# Designing a minibinder for an arginine-rich face of a Streptomyces SCP domain

Arginine is an awkward thing to bind. Its tip is charged and well hydrated, while its stalk is greasy and flexible, so a partner has to decide where to offer charge and where to offer carbon. Our target, an SCP domain-containing protein from Streptomyces, poses this problem across a site crowded with arginines.

Target sequence: MTHQFLPDPWEDTWRPPVTGQQYRPQNRTVLIRLLNRERARQGCRPVRLDRTMTRAAQRHSDYMARAGVLSHAGPYTSGPGDRLTEEGYRWRRAAENLARSKPNAATALRLWKASPKHRAAMLTCAYRHAGVGVSSRRGQAWWTLVLAVPR

Starting minibinder, 93 residues: DDDEAVLSPAERARLVAVAEAAARVRLGDRGARARAVPVSASRSEDDDGNPYILFFSYVYVRSARGERVYQVAVYYYDNDGPRSLIVDAIPRQ

The structures and outcomes here all come from computation, so even believable effects on binding remain unmeasured predictions.

The binder lays its β-sheet across a target helix bearing R33, N36, R37, A40 and R41, and across the following loop, from G43 to L49. A script chooses the changes, and each variant is built on and compared with the best design so far.

## 1. R92L

R92L leaves the modelled interaction about as strong as before. The binder's R92 sits in its C-terminal tail with no steady target contact. Leucine only grazes the target's G43, in a shifted pose, and probably buries too little surface to matter. The starting design stays.

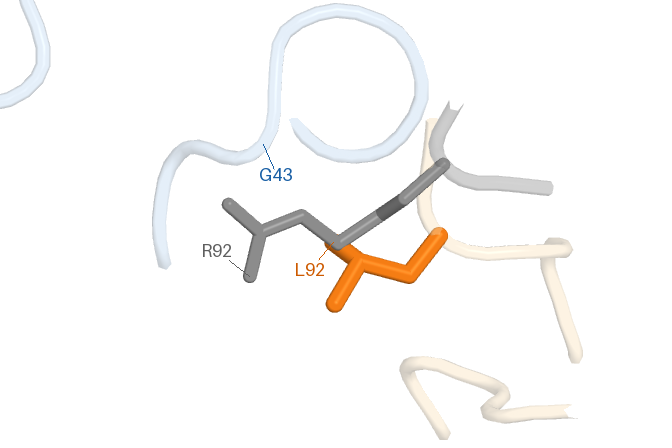
R92L beside the target's G43, with the old side chain gray, the new one orange and target residues blue. Only one of the repeated predictions is pictured each time, with dashes for its possible hydrogen bonds; the text follows the consensus of the predictions, so the two can differ.

## 2. F56Y

F56Y is predicted to impair binding. The binder's F56, on strand 2, rests against the target's R45 and P46, and with tyrosine the complex has no reliable pose. The added hydroxyl may lack room or a hydrogen-bonding partner in a spot that suits a plain ring.

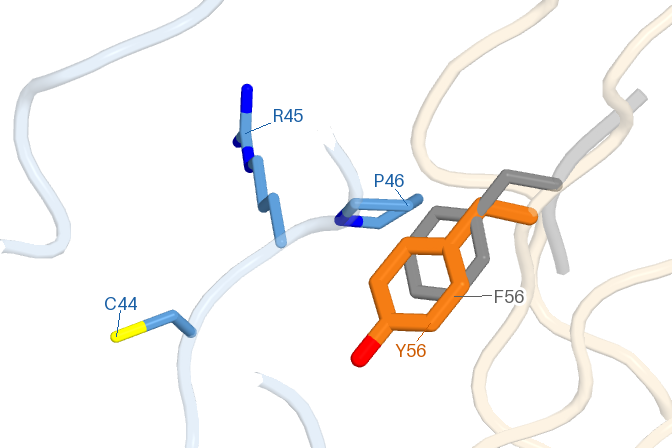
F56Y with the target's C44, R45 and P46.

## 3. Y75Q

With Y75Q, the modelled interaction gets much weaker. On binder strand 3, Y75 lies against the target's R33 and hydrogen-bonds to its N36. Glutamine can also hydrogen-bond, but it has no broad ring to set against an arginine, which may be why no dependable pose emerges.

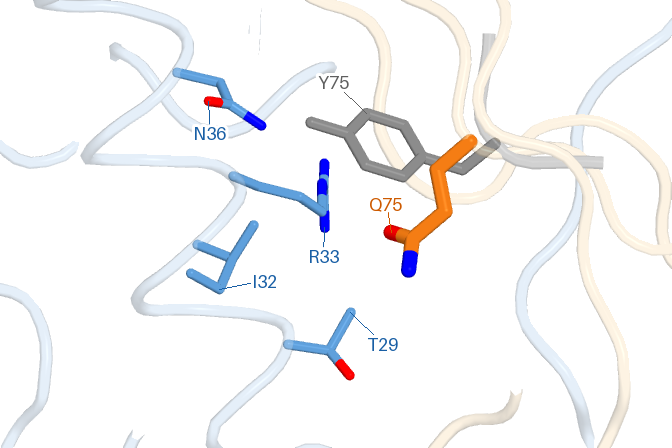
Y75Q laid onto the earlier design's pose, with the target's T29, I32, R33 and N36.

## 4. Q71E

Q71E is predicted to impair binding severely. The binder's Q71, also on strand 3, touches the target's A40 and G43 and hydrogen-bonds to the backbone of its C44. The variant cannot be placed with confidence. Glutamate keeps the shape but cannot donate a hydrogen bond, and its charge may be unwelcome near backbone carbonyls, however positive the wider surface is.

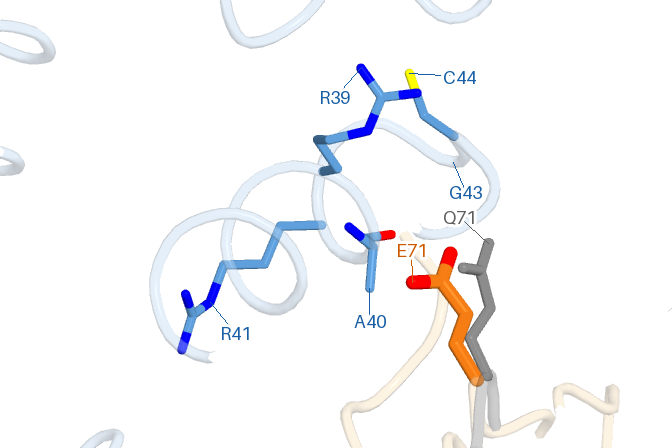
Q71E laid onto the earlier design's pose, with the target's R39, A40, R41, G43 and C44.

## 5. Q71S

Q71S makes the modelled interaction much stronger. Serine gives up the bond to the target's C44 and instead hydrogen-bonds to the backbone of its A40, while still packing against that residue. The pose shifts: the binder's Y58 now bonds to the backbone of target G43, and binder D46 and D47 gain contacts with target T29. A short, neutral side chain seems to let the sheet settle more comfortably. This becomes the best design so far.

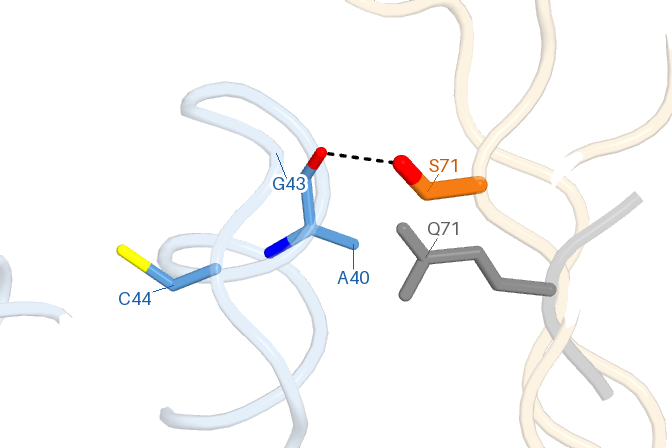
Q71S with the target's A40, G43 and C44.

## 6. Y75D

The modelled interaction gets far weaker with Y75D, and no trustworthy pose remains. An acid near the target's R33 sounds attractive, but aspartate is short and lacks the ring with which the binder's Y75 covers R33 and reaches target N36. Taken with the glutamine result, this suggests that tyrosine's shape and reach matter more than polarity alone.

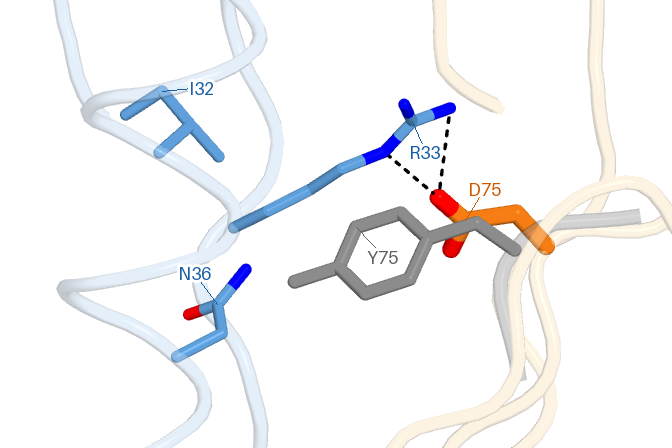
Y75D with the target's I32, R33 and N36.

## 7. D3G/R26K/D88Q

Together, D3G/R26K/D88Q are predicted to impair binding. The binder's D3, near its N-terminus, forms a salt bridge with the target's R48 and a hydrogen bond with its H129; glycine merely brushes R48. On binder strand 4, D88 pairs with target R33 and R37, whereas glutamine manages only a bond to the R33 backbone. Binder position 26, in the helix, makes no steady contact either way. The pose shifts, and lost charge pairing is the likely cost, though it cannot be assigned to one change.

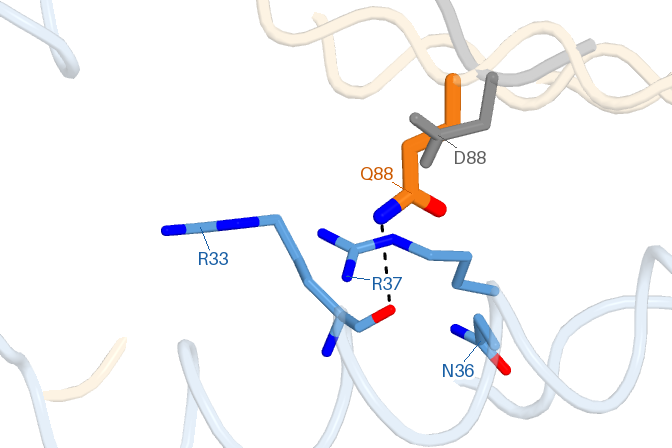
D88Q with the target's R33, N36 and R37.

## 8. L15F/N50L/F56K

L15F/N50L/F56K weakens the modelled interaction greatly, leaving the pose uncertain. Beforehand, the binder's L15 just grazes the target's W10, and binder N50 has no steady contact. F56K is the natural suspect, since it replaces the ring on the target's R45 and P46 with a positive charge, but the other changes could contribute.

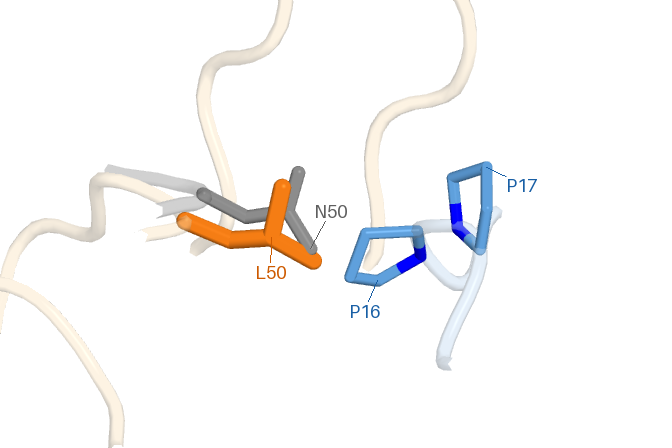
N50L laid onto the earlier design's pose, with the target's P16 and P17.

## 9. R83L

R83L is predicted to impair binding. The binder's R83, on strand 4, has no lasting contact with the target, and leucine makes only a glancing one with target T13. The contacts do not explain the decline.

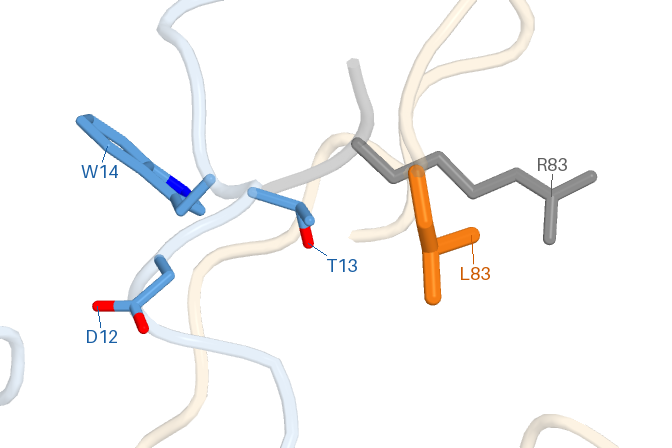
R83L with the target's D12, T13 and W14.

## 10. E45D/D46E/L54D

For E45D/D46E/L54D, the modelled interaction is much weaker. On binder strand 1, E45 forms a salt bridge with the target's R51 and D46 touches its T29; on strand 2, L54 packs against target P46. The variant has no convincing pose. Swapping the acids alters their reach, and L54D puts charge against a nonpolar proline ring. Either could be costly.

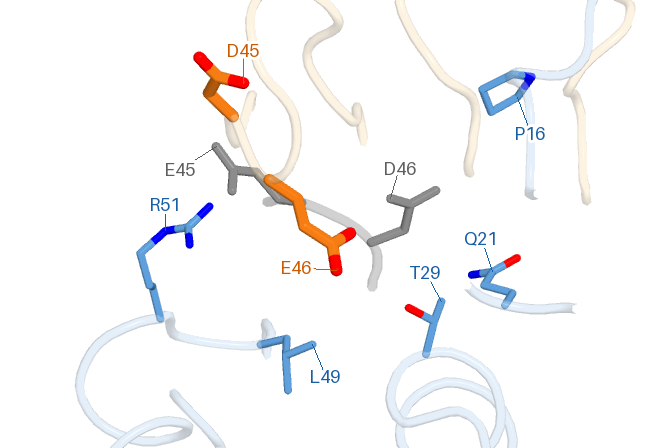
D46E and E45D laid onto the earlier design's pose, with the target's P16, Q21, T29, L49 and R51.

## 11. I90S

I90S is predicted to impair binding sharply. The binder's I90, on strand 4, packs among the target's R37, A40 and R41. Serine still touches A40 and R41 but no longer reaches R37. Isoleucine probably works by covering the alanine and the arginine stalks with hydrocarbon, which a small polar group cannot do.

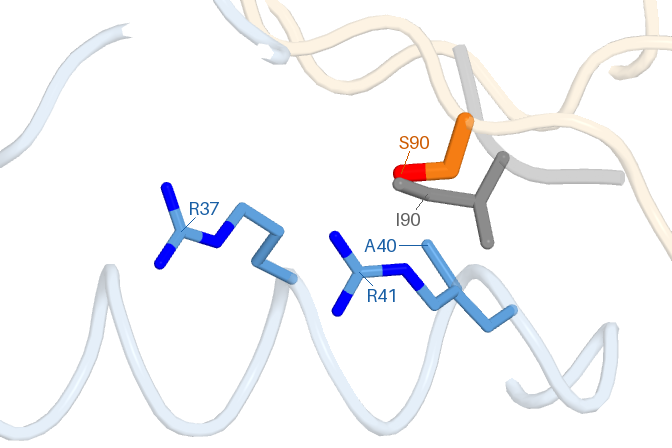
I90S with the target's R37, A40 and R41.

## 12. R14N

R14N makes little difference to predicted binding. This position on the binder's helix touches the target's W10 as either arginine or asparagine, although the pose shifts. The contact seems undemanding, and the Q71S design remains the best so far.

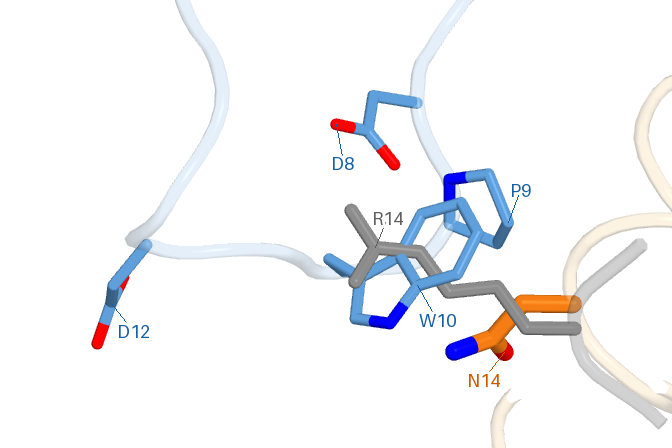
R14N with the target's D8, P9, W10 and D12.

## 13. A73I

With A73I, the modelled interaction gets stronger. The binder's A73, between S71 and Y75 on strand 3, makes no steady contact. Isoleucine reaches the target's N36, A40 and P46, apparently filling a gap where helix and loop come together. As the pose adjusts, binder S44 loses its hydrogen bond to the backbone of target L49 and packs against target R48. A73I joins Q71S in the best design so far.

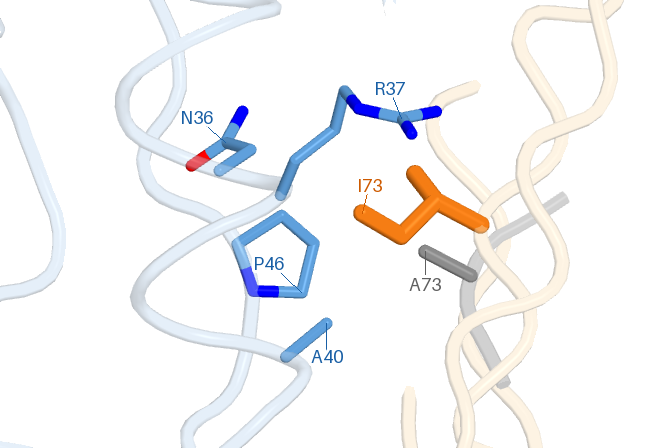
A73I with the target's N36, R37, A40 and P46.

## 14. R92L

On this new background, R92L again leaves predicted binding essentially unchanged. The binder's R92 now rests against the target's G43, while leucine, in a shifted pose, skims target A40, R41, Q42 and G43. Light touches at the rim appear to add little, so arginine stays.

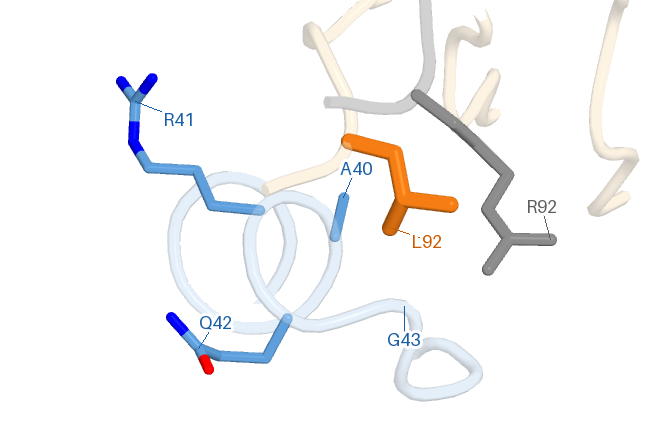
R92L with the target's A40, R41, Q42 and G43.

## 15. S84T

S84T makes the modelled interaction far weaker. The binder's S84, on strand 4, only brushes the target's P17, and threonine has no steady contact. The pose shifts, however, and salt bridges break elsewhere: binder D47 parts from target R28, and binder D48 from target R24. Those losses may account for the drop, but the local contacts do not show why an extra methyl group causes them.

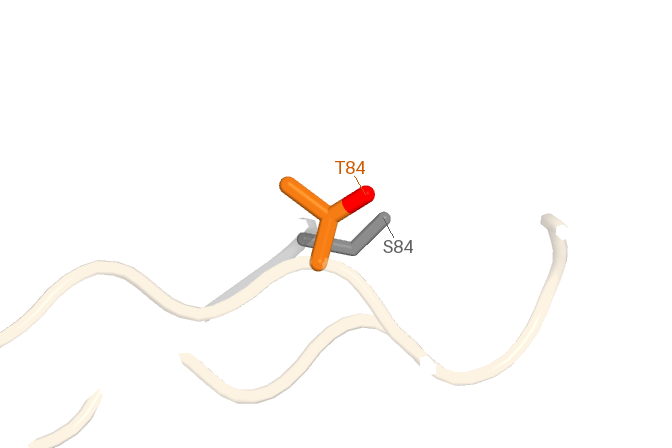
S84T with the old binder laid onto the new pose, and no target residue close enough to draw.

## 16. D46A/F56V/S71F

D46A/F56V/S71F is predicted to impair binding heavily, and the complex has no well-defined pose. In the best design so far, binder D46 touches target T29, binder F56 covers target C44, R45 and P46, and binder S71 bonds to the backbone of target A40. Valine would cover less of the loop, and phenylalanine may crowd the spot that suits serine. Their separate effects are unknown.

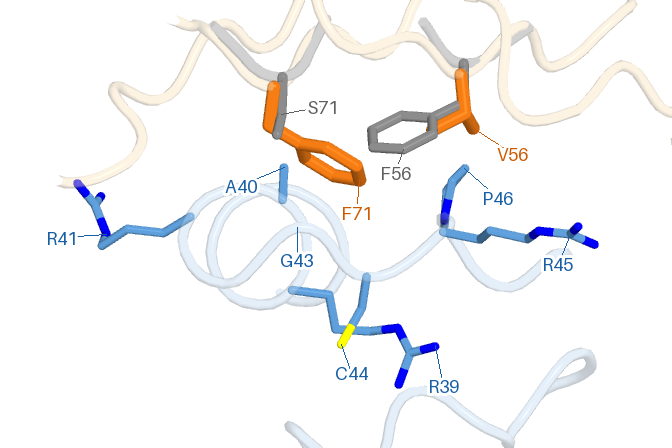
F56V and S71F laid onto the earlier design's pose, with the target's R39, A40, R41, G43, C44, R45 and P46.

## 17. S44A/D78N/P82R

S44A/D78N/P82R is predicted to improve binding. On binder strand 1, alanine at 44 packs against the target's R48 just as serine does. Binder positions 78 and 82, on strands 3 and 4, make no steady target contact before or after. The pose shifts, but the contacts reveal neither the reason for the gain nor which change supplies it. All three are carried forward.

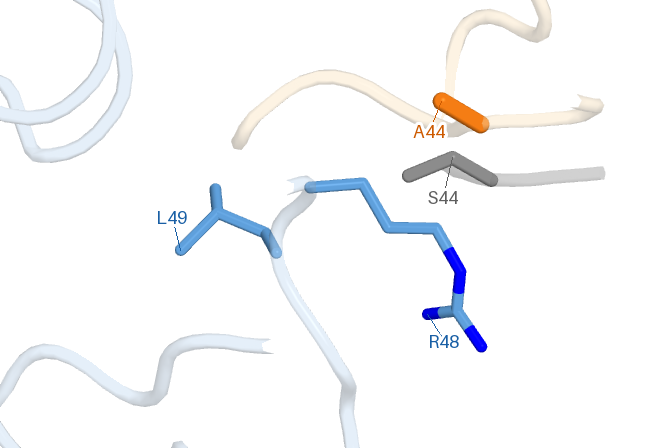
S44A with the target's R48 and L49.

## 18. R43D

After R43D, the modelled interaction is about the same. This position on binder strand 1 only grazes the target's R48 with either charge, so the acid finds no salt bridge. The pose shifts and binder R14, Y76 and R83 come to rest against target W10, without a clear benefit. The change is not kept.

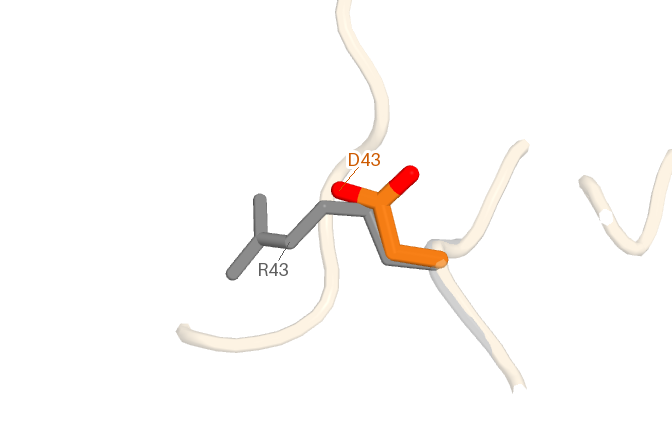
R43D, with no target residue close enough to draw.

## What this target wants

The best design overall carries S44A/Q71S/A73I/D78N/P82R. Its interface is modelled with confidence, and it is predicted to bind much more strongly than the starting design.

Final sequence: DDDEAVLSPAERARLVAVAEAAARVRLGDRGARARAVPVSASRAEDDDGNPYILFFSYVYVRSARGERVYSVIVYYYNNDGRRSLIVDAIPRQ

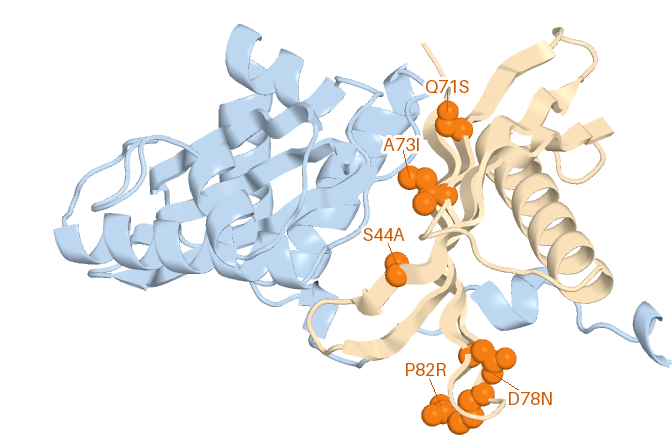
The final complex, with the target pale blue, the binder pale orange and side chains that differ from the start shown as orange spheres.

The predictions favor an uncharged, closely fitted center. Binder position 71 does best with a small hydrogen-bond donor against the backbone of target A40. Positions 73 and 90 favor branched hydrocarbon around that same alanine. Position 75 favors tyrosine, lying on target R33 and bonding to N36, and position 56 favors phenylalanine over target C44, R45 and P46, with binder L54 alongside.

Around that center, the favored design sets acids where they reach an arginine's tip: binder D3 with target R48, E45 with R51, D47 with R28, and D88 with R33 and R37. The evidence for these is less direct, since they are altered only in groups or not at all. Binder positions 14, 43 and 92 tolerate the replacements tried.

The predictions argue against adding acid simply because the target is positive, as positions 71 and 75 show, and against shrinking the side chain at 90 or adding a hydroxyl at 56. They also favor keeping binder R83 and S84, where changes prove costly even though neither has much direct contact with the target.